Researcher: Which surface does this 70-residue minibinder cover? The target is thiamine-phosphate synthase from Bacteria division TA06.

Target sequence: MKQRRSPDYSLYVITDRRLARGRPLEALVAQAIAGGATIVQLRDKESNDRILYEDARSLRKLTGERGIPLIINDRVDLALAVNADGVHLGQEDMPPDVARRLLGSGKILGLSTHSEDQARAAARASPDYIAIGPIYATTTKENALPPLGTEIIAGLRPELRVPIVAIGGIDKTNATLVGRAGADGIAVISAVMGADDVMAAASDLRAAFRQGKEEAR

Starting binder: MSKKEDEEFFAYLRKWLKKQLRRRLKDAPEAGLMLMKALLKQVGMDQEKDKDPEIPKLYREVEKRVKELE

This is the structural model for those sequences.
């Protein structure tokens, strides 16, 4: 049974303004949602606060109209200002207990993890979900962490009760394997936001992941 | 929540807020300053006095800058 705080993490689309290649960000997110995105993260490490605020407001309206949760990357202050549905934090961001007190029990809190030990520690902080990655190598990141493979998901799944969202190098060619390993969702950036046809890319990824989940039953 | 846990929370929050405030007063657009003003009010750090006297000083600077942008 689903509780009031159990988002669907099946296809977690993360924005990237550079990959939008001049296309309006709101339009791409609308296409991703239409293709099957179940949760959206605003992630932008480069824009100033004015641009971030306007994007967050625009995406808040869009996602609210479509019934899709909006998560803000890193910026607890921005999430509060636009009444986003939650925040995602990395290992060097605000401590989870501080973020939870600011956000309250009603907001989604997600935590990045890059190892079994980090995943266990993050789970003890009682987040709404953890992200584990990178699962596969990415070609765009110099000095990127070594890929963990899907075995880390399969190993953690029976140990942890918190939802596990897989991230890193996931695309339509490998999403079925991630689903088979027992992930509760896949988080993608370039595979959707960088696609020429964002709606079709989202649809293909969601179907591939779902197939893997069904095969693992 | 213990009294010690509350003290640690607010000590961290003050440190974090001061960092964000200095950054935004330096180069933030109107929206960034408005975000910080709203946050300071939400957490009760919009008063004339605070355990950290720098907090009221920074809050007043944010208020001044927001007024000037209107």

Modeller: It covers a mostly helical patch. The target's Asp49, Arg50, Arg75 and Asp77 form a charged area beside Tyr53 and Ala81, while Met94, Pro95, Val98 and Leu102 form a hydrophobic stretch bordered by Arg101. The binder lays its first two helices across both. All structures and binding outcomes here are computed, not measured. Each design is compared with the parent sequence, meaning the best one so far.

Researcher: Assuming the binder were built with Asp6Gln, would it beat the parent sequence at binding the target?

Modeller: Probably not; it is predicted to fall short. Asp6, in the first helix, forms a salt bridge with the target's Arg101. Glutamine is polar but uncharged, and the design has no reliable pose, which suggests that the charge matters.

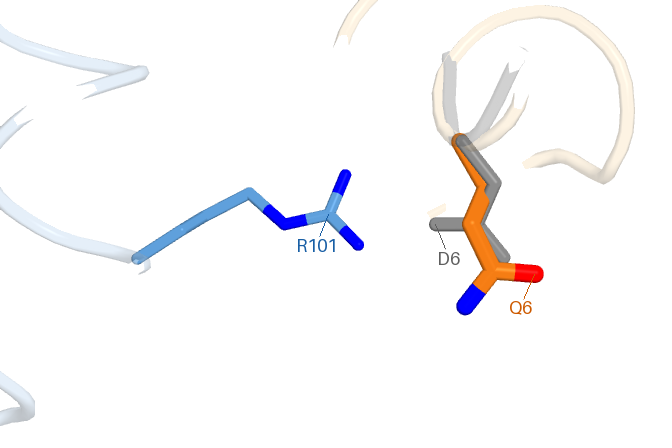
Asp6Gln near the target's Arg101, with the old side chain gray, the new one orange and target residues blue. In every panel, a dashed line is a polar contact in that particular model; some don't hold up in repeat predictions, and the text doesn't count them.

Researcher: Is Met34Asp likely to strengthen binding?

Modeller: Yes, the predicted gain is large. Met34, in the second helix, has no consistent contact with the target. Aspartate hydrogen-bonds to the target's Tyr53 and rests against Ala81, so a short hydrogen-bond acceptor seems to suit this spot. Elsewhere, the binder's Trp16 gains contact with Val76 and Leu102, and its Gln20 with Asp77, although its Pro29 and Leu35 give up some packing. This design becomes the parent sequence.

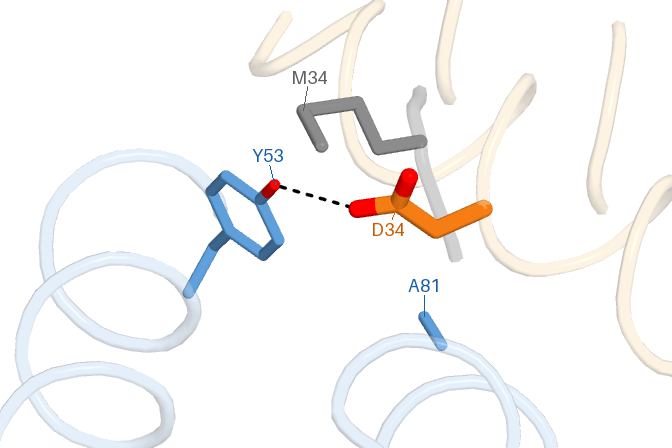
Met34Asp with the target's Tyr53 and Ala81.

Researcher: Does the Gln20Lys design bind more tightly or more loosely than the parent sequence?

Modeller: Much more loosely, by prediction. Gln20, in the first helix, lies against the target's Asp77. Lysine might seem a natural partner for that acid, yet no dependable pose emerges. Possibly another positive charge is unwelcome so near the target's Arg75 and the binder's own Arg23 and Arg24.

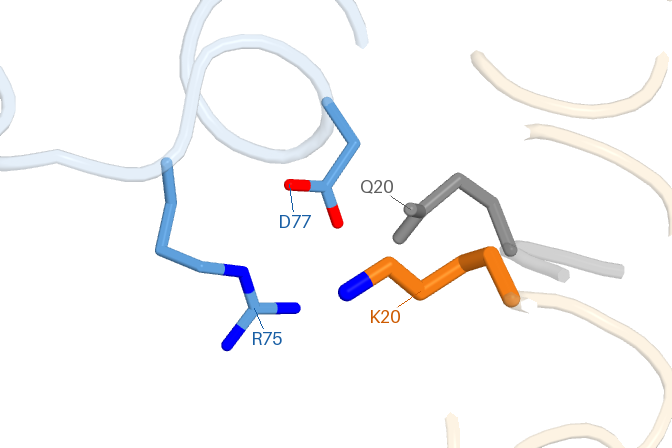
Gln20Lys with the target's Arg75 and Asp77.

Researcher: Where does Ala38Gly stand relative to the parent sequence?

Modeller: Behind it in predicted binding. Ala38, in the second helix, touches the target's Leu80, and glycine loses that contact. The recently gained contacts of the binder's Trp16 and Gln20 also go, while its Pro29 and Arg24 pick up others. Alanine's methyl group probably helps seat the helix, and glycine also tends to destabilize helices.

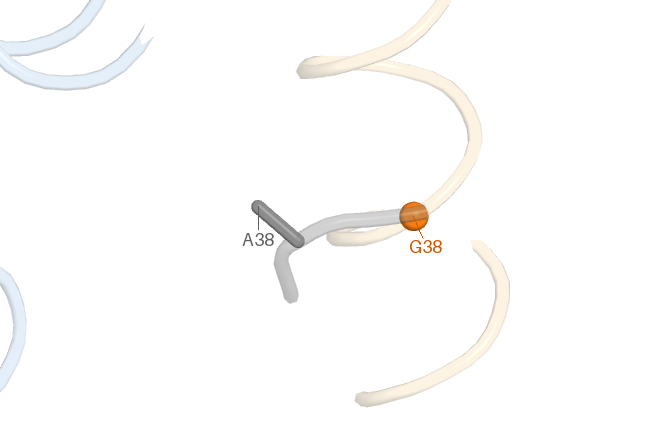
Ala38Gly, with no target residue close enough to be drawn.

Researcher: What consequence does Asp6Trp have for binding?

Modeller: Binding is predicted to become much weaker. Tryptophan can stack against arginine, but it cannot reproduce the salt bridge from Asp6 to the target's Arg101, and the design has no convincing placement on the target.

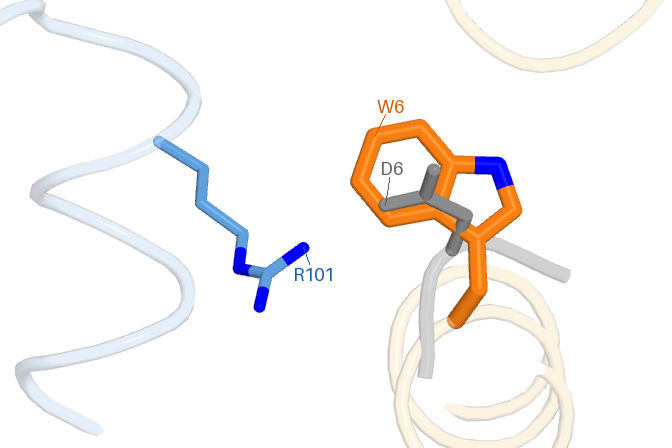
Asp6Trp beside the target's Arg101.

Researcher: If the Asp34Ile design were built, would it outdo the parent sequence?

Modeller: Probably not; it is expected to fall far short, and its pose is uncertain. Isoleucine might pack against the target's Ala81, but it cannot hydrogen-bond to Tyr53 as Asp34 does. With both methionine and isoleucine trailing aspartate, this position appears to reward polar pairing over hydrophobic bulk.

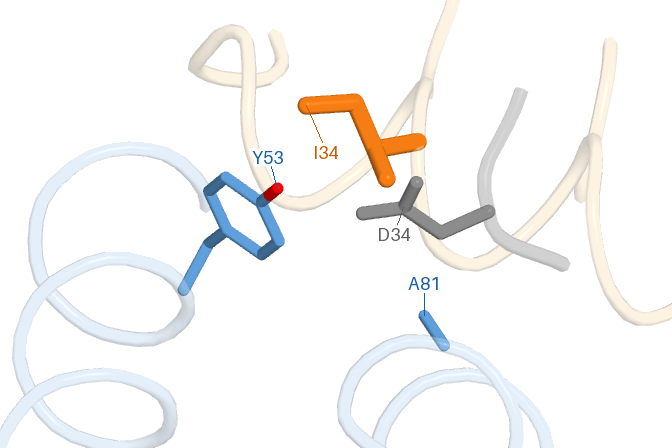
Asp34Ile with the target's Tyr53 and Ala81.

Researcher: Are Phe9Arg, Glu30Tyr and Ala38Gly together likely to strengthen binding?

Modeller: No, they are predicted to weaken it greatly, leaving no trustworthy pose. In the parent sequence, Phe9 of the first helix packs against the target's Val98, Arg101 and Leu102. Glu30 of the second helix pairs with Arg50 and touches Tyr53, while Ala38 meets Leu80. The changes put a charge into a hydrophobic site, remove a salt-bridge partner and repeat a glycine that is unfavorable alone. Their shares of the loss cannot be separated.

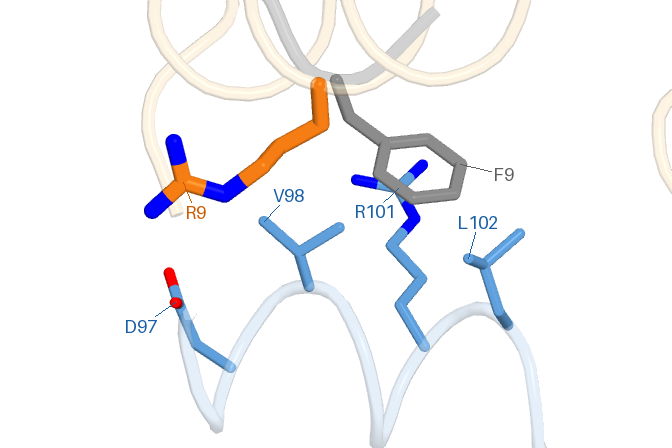
Phe9Arg with the target's Asp97, Val98, Arg101 and Leu102.

Researcher: With Arg23Ile, Arg24Val and Glu30Asp, is binding tighter or looser than for the parent sequence?

Modeller: Far looser, the prediction says, with no well-defined pose. The binder's Arg23 and Arg24, in the first helix, both form salt bridges with the target's Asp49, and Arg24 also pairs with Asp77. Isoleucine and valine would relieve any repulsion from the target's Arg75, but offer those acids no polar partner. Aspartate at position 30 keeps the charge, though it may be too short to reach Arg50. Any of these could contribute.

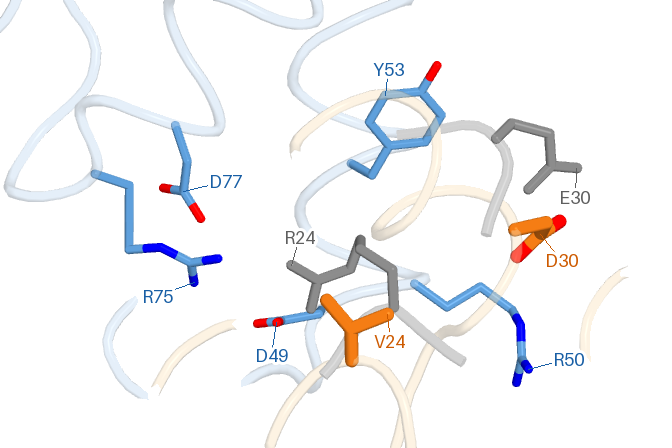
Arg24Val and Glu30Asp with the target's Asp49, Arg50, Tyr53, Arg75 and Asp77.

Researcher: Where does Phe9His place the binder relative to the parent sequence?

Modeller: Far behind in predicted binding. Histidine still touches the target's Val98 and adds a hydrogen bond to Asp97, but it loses phenylalanine's packing against Arg101 and Leu102. The binder's Gln42 also loses its hydrogen bond to the backbone of the target's Leu103. A new polar contact apparently does not make up for a larger, nonpolar ring here.

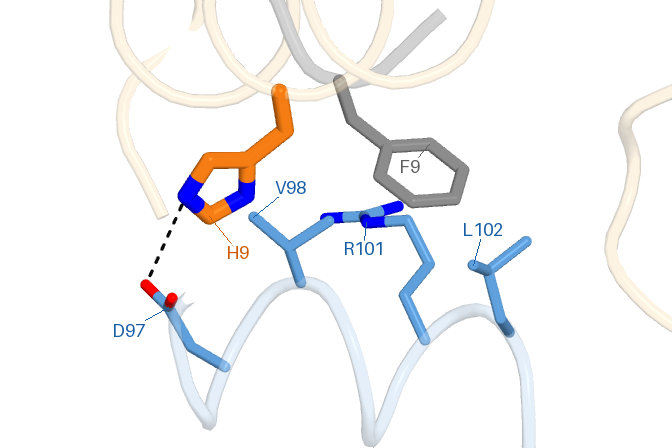
Phe9His with the target's Asp97, Val98, Arg101 and Leu102.

Researcher: What does Ala28His do to binding?

Modeller: Essentially nothing; predicted binding is unchanged. Ala28, in the loop between the first two helices, touches the target's Arg50 and Tyr53, and histidine keeps only Arg50. The binder's Asp27 and Ala31 gain contacts nearby, while its Arg23 loses the salt bridge to Asp49 and its Leu13 leaves Leu102. These shifts may cancel out. The parent sequence keeps alanine.

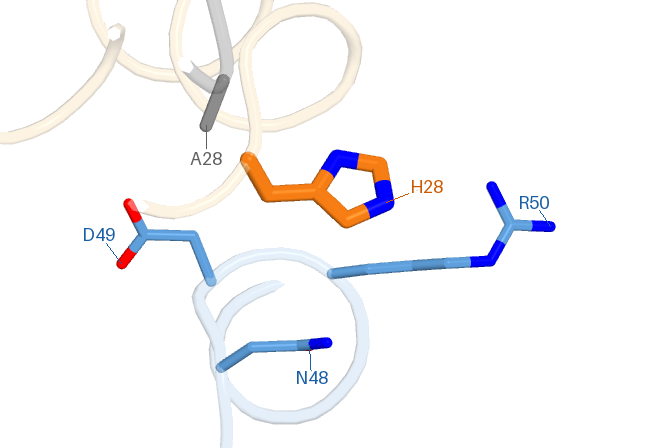
Ala28His with the target's Asn48, Asp49 and Arg50.

Researcher: Assuming an Asp6Phe design were made, would it beat the parent sequence?

Modeller: Probably not; it is predicted to fall well short, without a reliable pose. Like glutamine and tryptophan, phenylalanine removes the charge that pairs with the target's Arg101. That shared loss points to the salt bridge, and the bulk of the aromatic rings may add a further penalty.

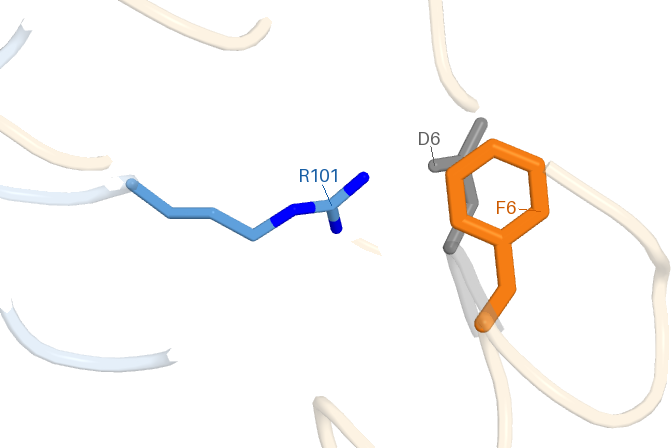
Asp6Phe beside the target's Arg101.

Researcher: Is Arg24Tyr likely to strengthen binding?

Modeller: Yes, the prediction favors it. Arg24 forms salt bridges with the target's Asp49 and Asp77 but sits close to the like-charged Arg75. Tyrosine packs against both acids and hydrogen-bonds to Arg75 and Asp77, plausibly because its hydroxyl can both donate and accept. The binder's Arg23 takes over the salt bridge to Asp77, and its Asp27 loses contact with Asp49 and rearranges its hydrogen bonding to Arg50. Tyr24 joins Asp34 in the parent sequence.

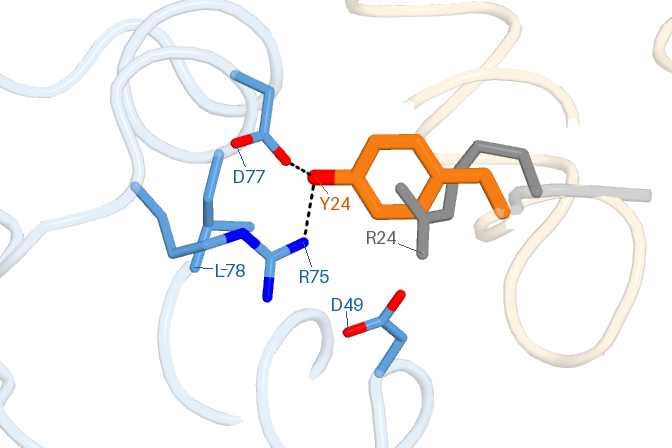
Arg24Tyr with the target's Asp49, Arg75, Asp77 and Leu78.

Researcher: Does a design with Leu13Ile, Asp27Thr and Gly32Ala bind more tightly or more loosely than the parent sequence?

Modeller: More tightly, as modelled. Ile13, in the first helix, touches the target's Leu102 just as leucine does. Thr27, at the end of that helix, keeps the hydrogen bond from its own backbone to the target's Arg50 and adds one to the backbone of Arg50. The binder's Ala28 also gains contact with that arginine. Position 32 has no lasting target contact either way, though alanine may steady the second helix. No change can be credited individually, and all three enter the parent sequence.

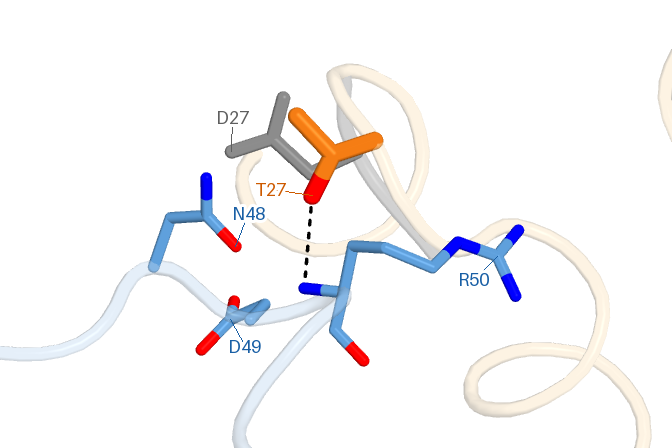
Asp27Thr with the target's Asn48, Asp49 and Arg50.

Researcher: Where does Tyr24Lys stand against the parent sequence?

Modeller: Level with it in predicted binding. Lysine trades tyrosine's hydrogen bonds for salt bridges to the target's Asp49 and Asp77, and brings positive charge back near Arg75. The binder's Arg23 loses its pairing with Asp77, and its Thr27 and Ala28 lose some contact with Arg50. A positive charge is therefore tolerable here, and charge alone seems not to explain tyrosine's advantage over arginine. Tyr24 stays.

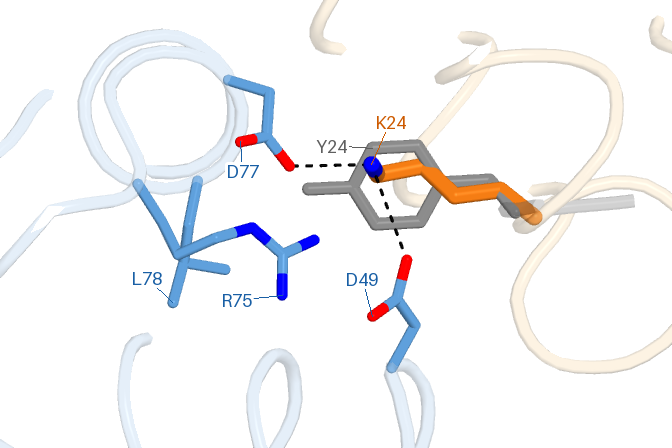
Tyr24Lys with the target's Asp49, Arg75, Asp77 and Leu78.

Researcher: What effect does Leu69Ala have on binding?

Modeller: None to speak of in the prediction. Position 69 is in the binder's third helix, and neither leucine nor alanine makes a persistent contact with the target, which fits a neutral result. The parent sequence retains leucine.

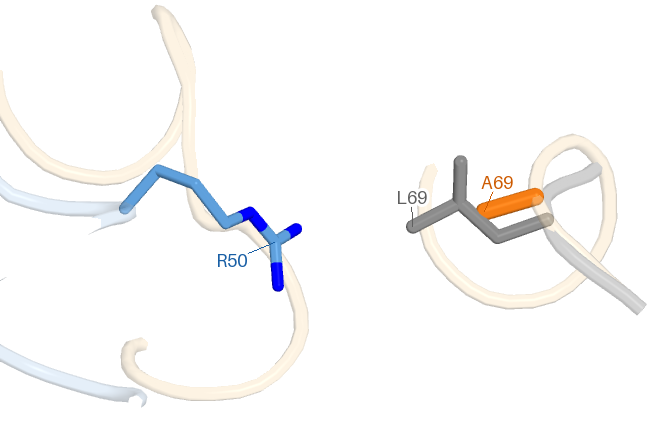
Leu69Ala, with the target's Arg50 drawn.

Researcher: If a design with Phe10Ser, Gln20Leu and Ala38Glu were built, would it beat the parent sequence?

Modeller: Probably not; its predicted binding is far weaker. Phe10, in the first helix, only grazes the target's Arg101, and serine makes no regular contact. Leu20 still lies against Asp77 but offers it no polar group, and Glu38 loses alanine's contact with Leu80. The binder's Trp16, Arg23 and Tyr24 also lose contacts, while its Arg23 and Thr27 gain others. Nonpolar beside an acid and charged beside a leucine both look like mismatches, but no single change is isolated.

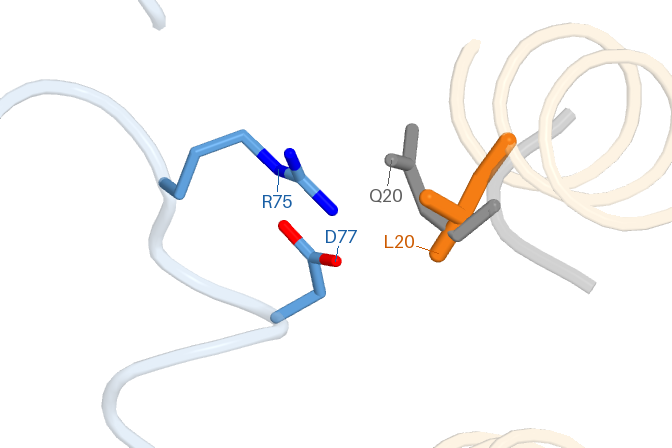
Gln20Leu with the target's Arg75 and Asp77.

Researcher: Which design is best overall?

Modeller: The one carrying Leu13Ile, Arg24Tyr, Asp27Thr, Gly32Ala and Met34Asp. It is predicted to bind far better than the starting binder, and its interface is modelled with confidence.

Final binder: MSKKEDEEFFAYIRKWLKKQLRRYLKTAPEAALDLMKALLKQVGMDQEKDKDPEIPKLYREVEKRVKELE

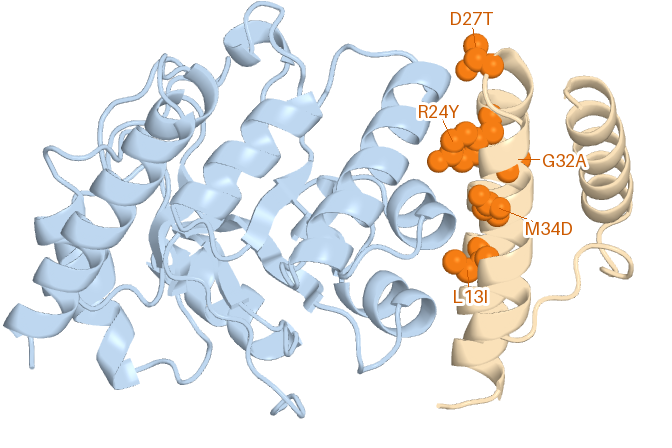
The final complex, with the target pale blue, the binder pale orange and the side chains that differ from the start as orange spheres.

Researcher: What does this target want from a binder?

Modeller: The predictions favor a nonpolar face on the first helix, with Phe9, Tyr12, Ile13 and Trp16 covering the target's Met94, Pro95, Val98 and Leu102, and an aspartate at position 6 to pair with Arg101. Of those nonpolar positions, only 9 is changed in isolation, and phenylalanine is preferred there to histidine.

Around the target's Asp49, Arg75 and Asp77, they favor a neutral glutamine at binder position 20 and a long side chain with a polar tip at 24, either tyrosine or lysine. Arg23, Thr27 and Glu30 supply further polar contacts to this area and to Arg50, though none is changed alone. On the second helix, they favor aspartate at 34 for the target's Tyr53 and alanine at 38 against Leu80.

The predictions argue against uncharged residues at 6, a polar ring at 9, lysine at 20, hydrophobic side chains at 34 and glycine at 38. Positions 28 and 69 appear to tolerate the replacements tried.